A tryptophan on a loop marks the binding site of this target, a MIP18 family-like domain-containing protein. The binder is a 63-residue miniprotein that meets it with two helices. All structures and binding effects here are model predictions, and experiments might show otherwise.

Target sequence: MMNKDTKTLYDFIPNYPKGSTKPFIVKSGSKNTFDKISICENDIISNLTNVYDPEIPVNIYDLGLIYDINISKGNNVFIKMSLTSPGCPVAGELPKQVADELTKIKNIGLIEVELVWDPPWTKERMSEDAKLALDI

Starting binder: SPSEEEEEIEEAIEQYRGLANFYIQALKYYIENGDPDSPEFRRYYEMAMRVIRRIEELIAELQ

A model of the two together, with the target as the first chain:
Amino acid sequence: MMNKDTKTLYDFIPNYPKGSTKPFIVKSGSKNTFDKISICENDIISNLTNVYDPEIPVNIYDLGLIYDINISKGNNVFIKMSLTSPGCPVAGELPKQVADELTKIKNIGLIEVELVWDPPWTKERMSEDAKLALDI
Amino acid sequence: SPSEEEEEIEEAIEQYRGLANFYIQALKYYIENGDPDSPEFRRYYEMAMRVIRRIEELIAELQ
């Protein structure tokens, strides 16, 4: 079922190259060109704890949804993250919330948030505080 | 302007293509390692179908 139907649906997507690895990246803020870094990872983490999963009442950082934080010159920030499930809202909404939350950081530049599937998120990525809060 | 509107539509198409790829990776994972009858697989399948239909709608707006 899925094999044939999935291939058929992709055939209707114009100009989608076979084997494409097009990433899903959400952007906020504006690129800075100054040559210094004046924010640190803990500044980013502090704001990430204000963003919550739509289904699990734990912030996304303690859930282990943040896979990578990269800060570059101009305080431009790149985040890799995943999801606990495809539930509601639409998958693209949570990365948007992350990007928008990080705009609150003073002197931050361009914020890019990439949504990745691999490696799949598992409950083992949760912080010990989150596991205790959920009684697991 | 029409030119700006067309660029916004094209950017949305690119974004949705990336999201479709994300859902397809999830579907492949559940086929290979999980249970394709699971509620998670069905949700990813439904979301993939919605995203693909949105791409088709946006392309139609450019025509």

At the start, binder Phe22, Gln25, Ala26, Tyr29, Tyr30 and Tyr44 gather around that tryptophan, target Trp117. Each round edits the baseline, the best design so far.

## Round 1: R17E+K28S

Binder Arg17 hydrogen-bonds to the target's Pro14 backbone and rests against its Tyr16; binder Lys28 has no lasting contact. The R17E+K28S variant may well bind more tightly, by prediction, and becomes the baseline. Glu17 meets target Lys22 and Ser28 grazes Leu9, while binder Asn21 and Ile24 gain target Ser20 and Tyr16, respectively. An acid plausibly suits the nearby lysine, though neither edit is isolated.

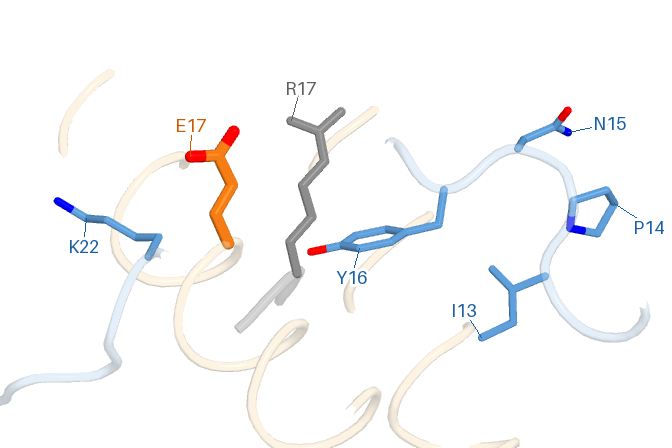
R17E near target Pro14, Tyr16 and Lys22, with the old side chain gray, the new one orange and target residues blue. In every panel, a dashed line is a polar contact in that particular model; the text goes by what most predictions agree on, which may be fewer bonds.

## Round 2: S28K+Y30L

Binder Ser28 grazes target Leu9, and Tyr30 leans on target Trp117. With S28K+Y30L, the binder's predicted hold loosens, so the baseline stays. Neither new side chain keeps a steady contact. Losing the ring against the tryptophan may matter, despite a new salt bridge from binder Glu17 to target Lys22.

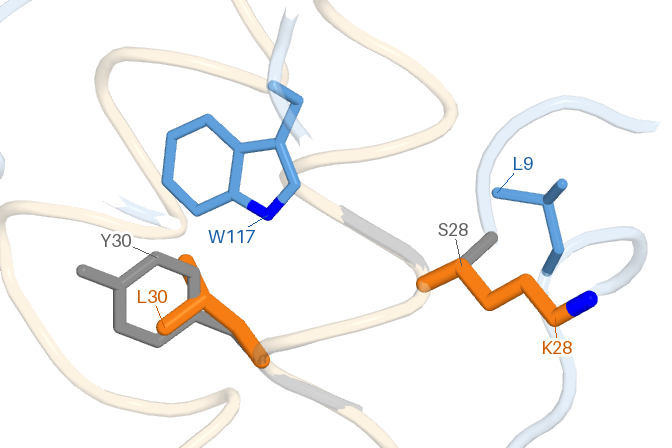
S28K+Y30L with target Leu9 and Trp117.

## Round 3: A26M

Binder Ala26 sits against target Trp117. If tested, A26M is expected to come out behind the baseline, and it is dropped. Methionine still touches the tryptophan, but binder Gln25 and Tyr44 lose it, suggesting that the longer side chain crowds out its neighbors.

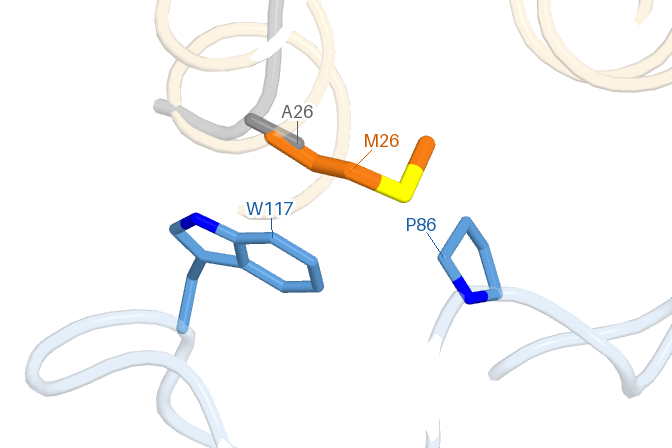
A26M beside target Pro86 and Trp117.

## Round 4: Y45R+R50K

On the binder's second helix, Tyr45 contacts target Phe12 and Ile13, hydrogen-bonding to the former's backbone, while Arg50 brushes target Pro89. Predicted affinity is flat for Y45R+R50K, so the baseline stands. Arg45 reproduces the tyrosine's contacts and Lys50 gives up only a marginal one, which may explain the tie.

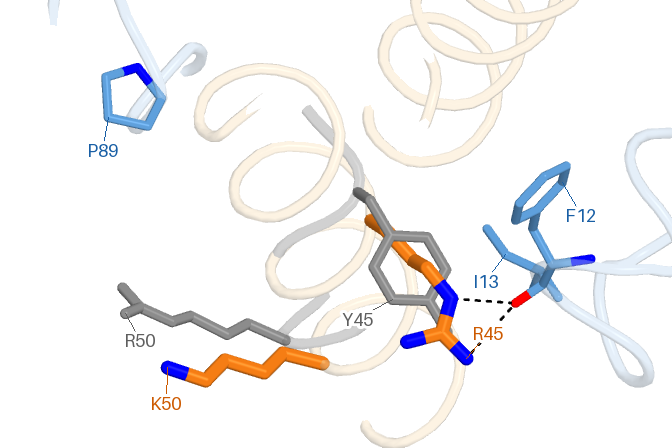
Y45R+R50K with target Phe12, Ile13 and Pro89.

## Round 5: Q25Y+I52V

Binder Gln25 lies against target Trp117, and Ile52 against target Ile13 and Tyr16. The computed reading of Q25Y+I52V is a probable large loss of affinity, and the pair is discarded. Tyr25 keeps the tryptophan, but Val52 loses Tyr16, and binder Ile31 and Tyr45 lose target Leu9 and Ile13, respectively. Either added bulk at 25 or shorter reach at 52 could be responsible.

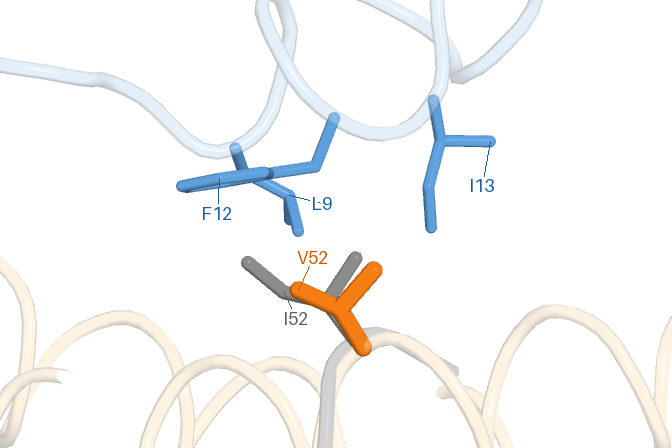
I52V near target Leu9, Phe12 and Ile13, with the old binder laid onto the new pose.

## Round 6: R50E+I52D

Binder Arg50 skims target Pro89, while Ile52 contacts target Ile13 and Tyr16. The R50E+I52D variant is predicted to bind about equally well and is not kept. Glu50 has no steady partner. Asp52 retains target Ile13 and hydrogen-bonds to Asn15 and the backbones of Asn15 and Tyr16. These bonds may offset lost contacts, including that of binder Asn21 with target Ser20.

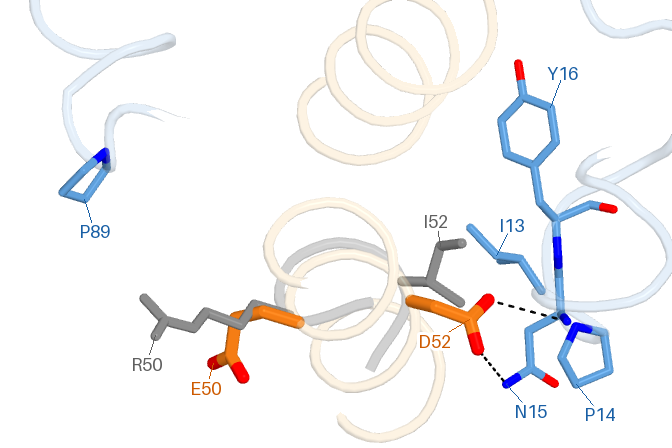
R50E+I52D with target Ile13, Asn15, Tyr16 and Pro89.

## Round 7: Y45F

Y45F removes the hydroxyl from binder Tyr45, which hydrogen-bonds to the backbone of target Phe12. Taken alone, the modelled variant may well bind as tightly as the baseline, which stays. Phe45 loses the bond but still covers target Phe12 and Ile13, so the hydroxyl seems to add little.

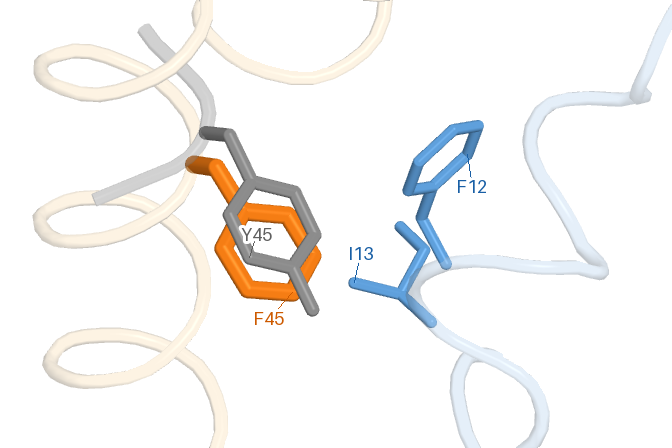
Y45F against target Phe12 and Ile13.

## Round 8: Q15I+A26N

Binder Gln15 touches target Phe24 and hydrogen-bonds to the Ile25 backbone; Ala26 adjoins target Trp117. With Q15I+A26N, the computed hold loosens sharply, and both edits are dropped. The variant cannot be placed reliably, so contacts offer no explanation. Isoleucine cannot make the side-chain hydrogen bond, and asparagine may crowd the tryptophan.

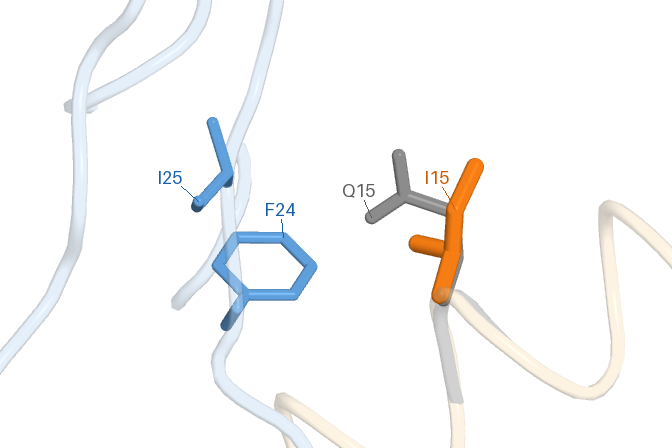
Q15I near target Phe24 and Ile25, with the variant laid onto the earlier design's pose.

## Round 9: Y29I

Binder Tyr29 spans target Trp117 and Pro120. In a test, Y29I would be expected to finish far behind the baseline, which remains. No dependable binding arrangement emerges. Aromatic rings fit well against tryptophan and proline, and branched isoleucine probably cannot supply that flat surface.

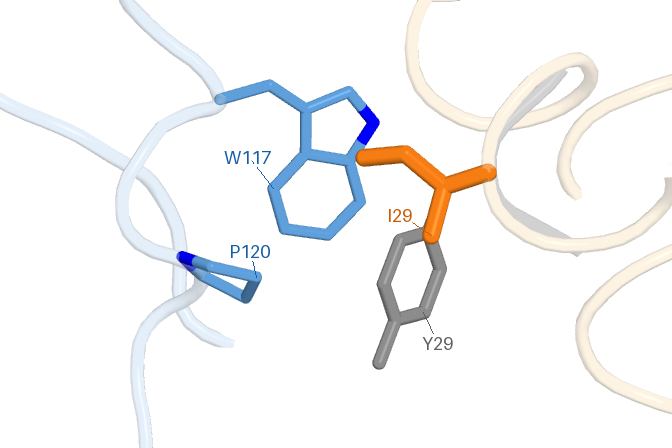
Y29I with target Trp117 and Pro120.

## Round 10: G18Y+A26F

Binder Gly18 lightly contacts target Lys22, Pro23 and Phe24, and Ala26 abuts target Trp117. Predicted affinity falls steeply for G18Y+A26F, and the pair is set aside. The binder's position becomes uncertain. Large rings may not fit where the helix runs close to the target, though either edit could be the cause.

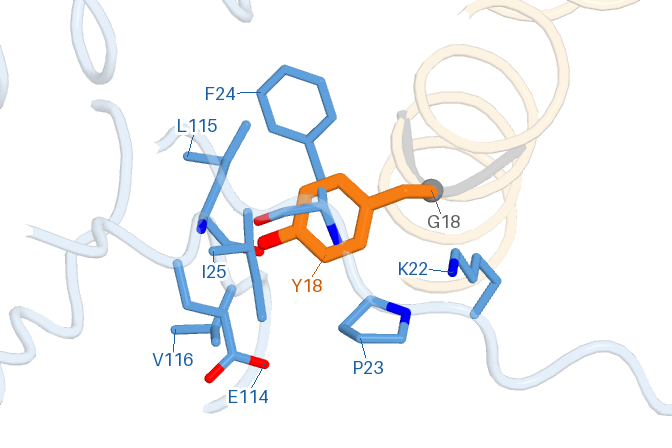
G18Y near target Lys22, Pro23 and Phe24, with the variant laid onto the earlier design's pose.

## Round 11: Y44W+M47Q

Binder Tyr44 touches target Pro86 and Trp117, and Met47 touches target Pro89. Y44W+M47Q reads as a probable gain in computed affinity and becomes the baseline. Trp44 keeps both partners and adds target Ser85, while Gln47 shifts to Pro86. Binder Tyr23 leaves target Ala91 and hydrogen-bonds to the Pro86 backbone. Fuller coverage of this loop may explain the gain, which belongs to the pair.

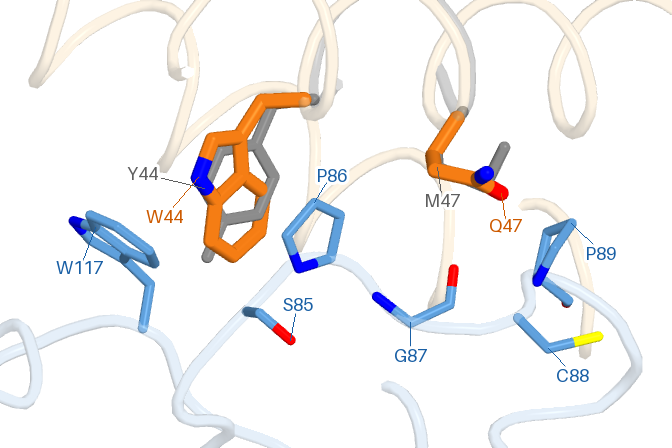
Y44W+M47Q with target Ser85, Pro86, Pro89 and Trp117.

## Round 12: Q15L+A26M

Binder Gln15 engages target Phe24 and the Ile25 backbone, while Ala26 faces target Trp117. The Q15L+A26M variant probably binds worse, as modelled, and is dropped. Leu15 keeps Phe24 but loses the hydrogen bond. Met26 reaches target Trp117 and Pro120, yet binder Tyr29, Tyr30 and Trp44 all lose Trp117, again suggesting crowding.

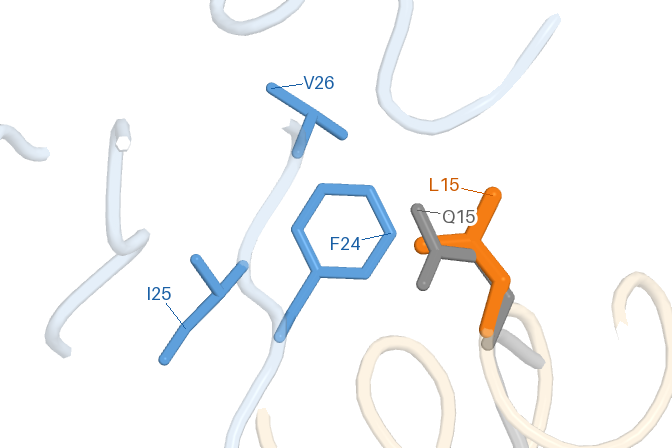
Q15L beside target Phe24, Ile25 and Val26.

## Round 13: Q25F+Y29W

Binder Gln25 and Tyr29 both touch target Trp117, and the tyrosine also reaches Pro120. The Q25F+Y29W variant may well bind less tightly, by prediction, so the baseline holds. Both new rings keep the same partners, although binder Arg50 loses target Pro89. The contacts do not clearly explain the decline.

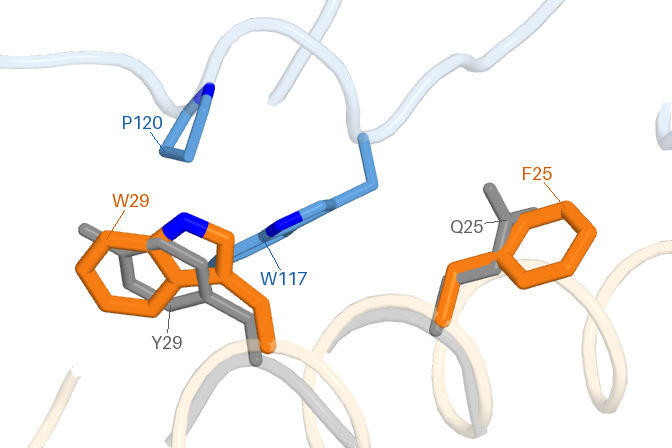
Q25F+Y29W against target Trp117 and Pro120.

## Round 14: Q25I

Binder Gln25, beside target Trp117, now changes alone. With Q25I, the modelled hold weakens, and glutamine stays. Ile25 still touches the tryptophan, but binder Tyr23 and Arg43 lose target Pro86. The branched side chain may shift how the binder sits.

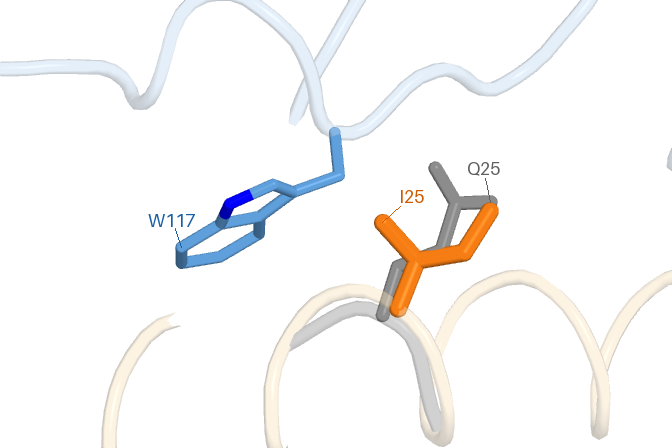
Q25I beside target Trp117.

## Round 15: Y29V

The ring of binder Tyr29 covers target Trp117 and Pro120. If tested, Y29V is expected to trail the baseline by a wide margin, and it is discarded. Val29 only grazes Trp117 and misses Pro120, while binder Tyr30 and Tyr23 lose target Trp117 and Pro86, respectively. As with isoleucine, a short branched side chain seems unable to replace the ring.

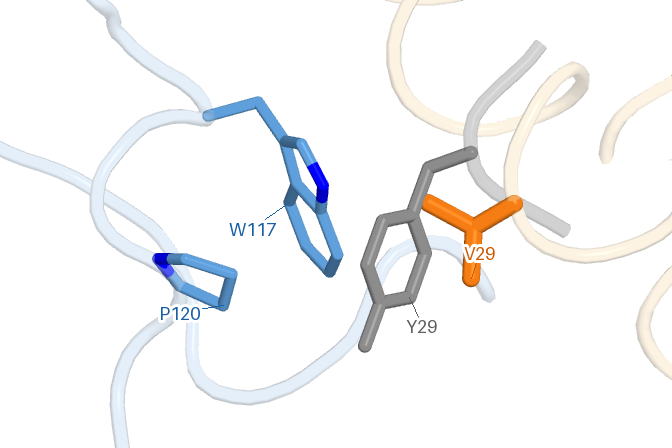
Y29V with target Trp117 and Pro120.

## Round 16: P36A

Pro36, in the loop between the binder's helices, rests on target Phe12. Predicted affinity rises with P36A, and the edit is kept. Ala36 touches the same residue, so the contacts do not explain the gain. Removing proline's backbone constraint might let the loop settle more comfortably.

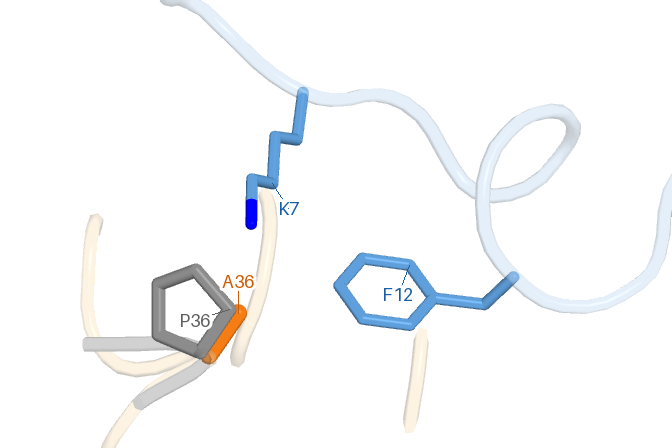
P36A near target Lys7 and Phe12.

## What the target wants

The best design overall carries R17E+K28S+P36A+Y44W+M47Q and is predicted to bind far better than the start.

Final binder: SPSEEEEEIEEAIEQYEGLANFYIQALSYYIENGDADSPEFRRWYEQAMRVIRRIEELIAELQ

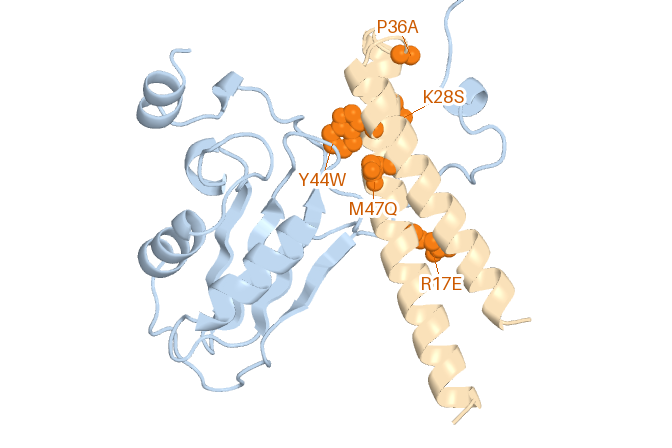
The final complex, with the target pale blue, the binder pale orange and side chains that differ from the start as orange spheres.

The predictions favor a closely fitted enclosure of target Trp117, built from binder Phe22, Gln25, Ala26, Tyr29, Tyr30 and Trp44. Single edits support glutamine at 25, small alanine at 26 and, most strongly, tyrosine at 29. Evidence for the rings at 30 and 44 comes from paired edits, and Phe22 is untested.

Nearby, the favored design covers target Pro86 with binder Tyr23, Arg43, Trp44 and Gln47. It also keeps binder Gln15 hydrogen-bonded to the target's Ile25 backbone. Target Leu9, Phe12 and Ile13 meet largely nonpolar binder side chains, with alanine preferred over proline at 36. This patch allows some variety: position 45 accepts phenylalanine and, in paired edits, 45 tolerates arginine and 52 a hydrogen-bonding aspartate.

The predictions argue against bulk at 26, isoleucine at 25 and short branched residues at 29. Less certainly, they disfavor rings at 18 or 25 and nonpolar replacements at 15. Around the target's tryptophan, fit appears to matter more than added hydrophobic surface.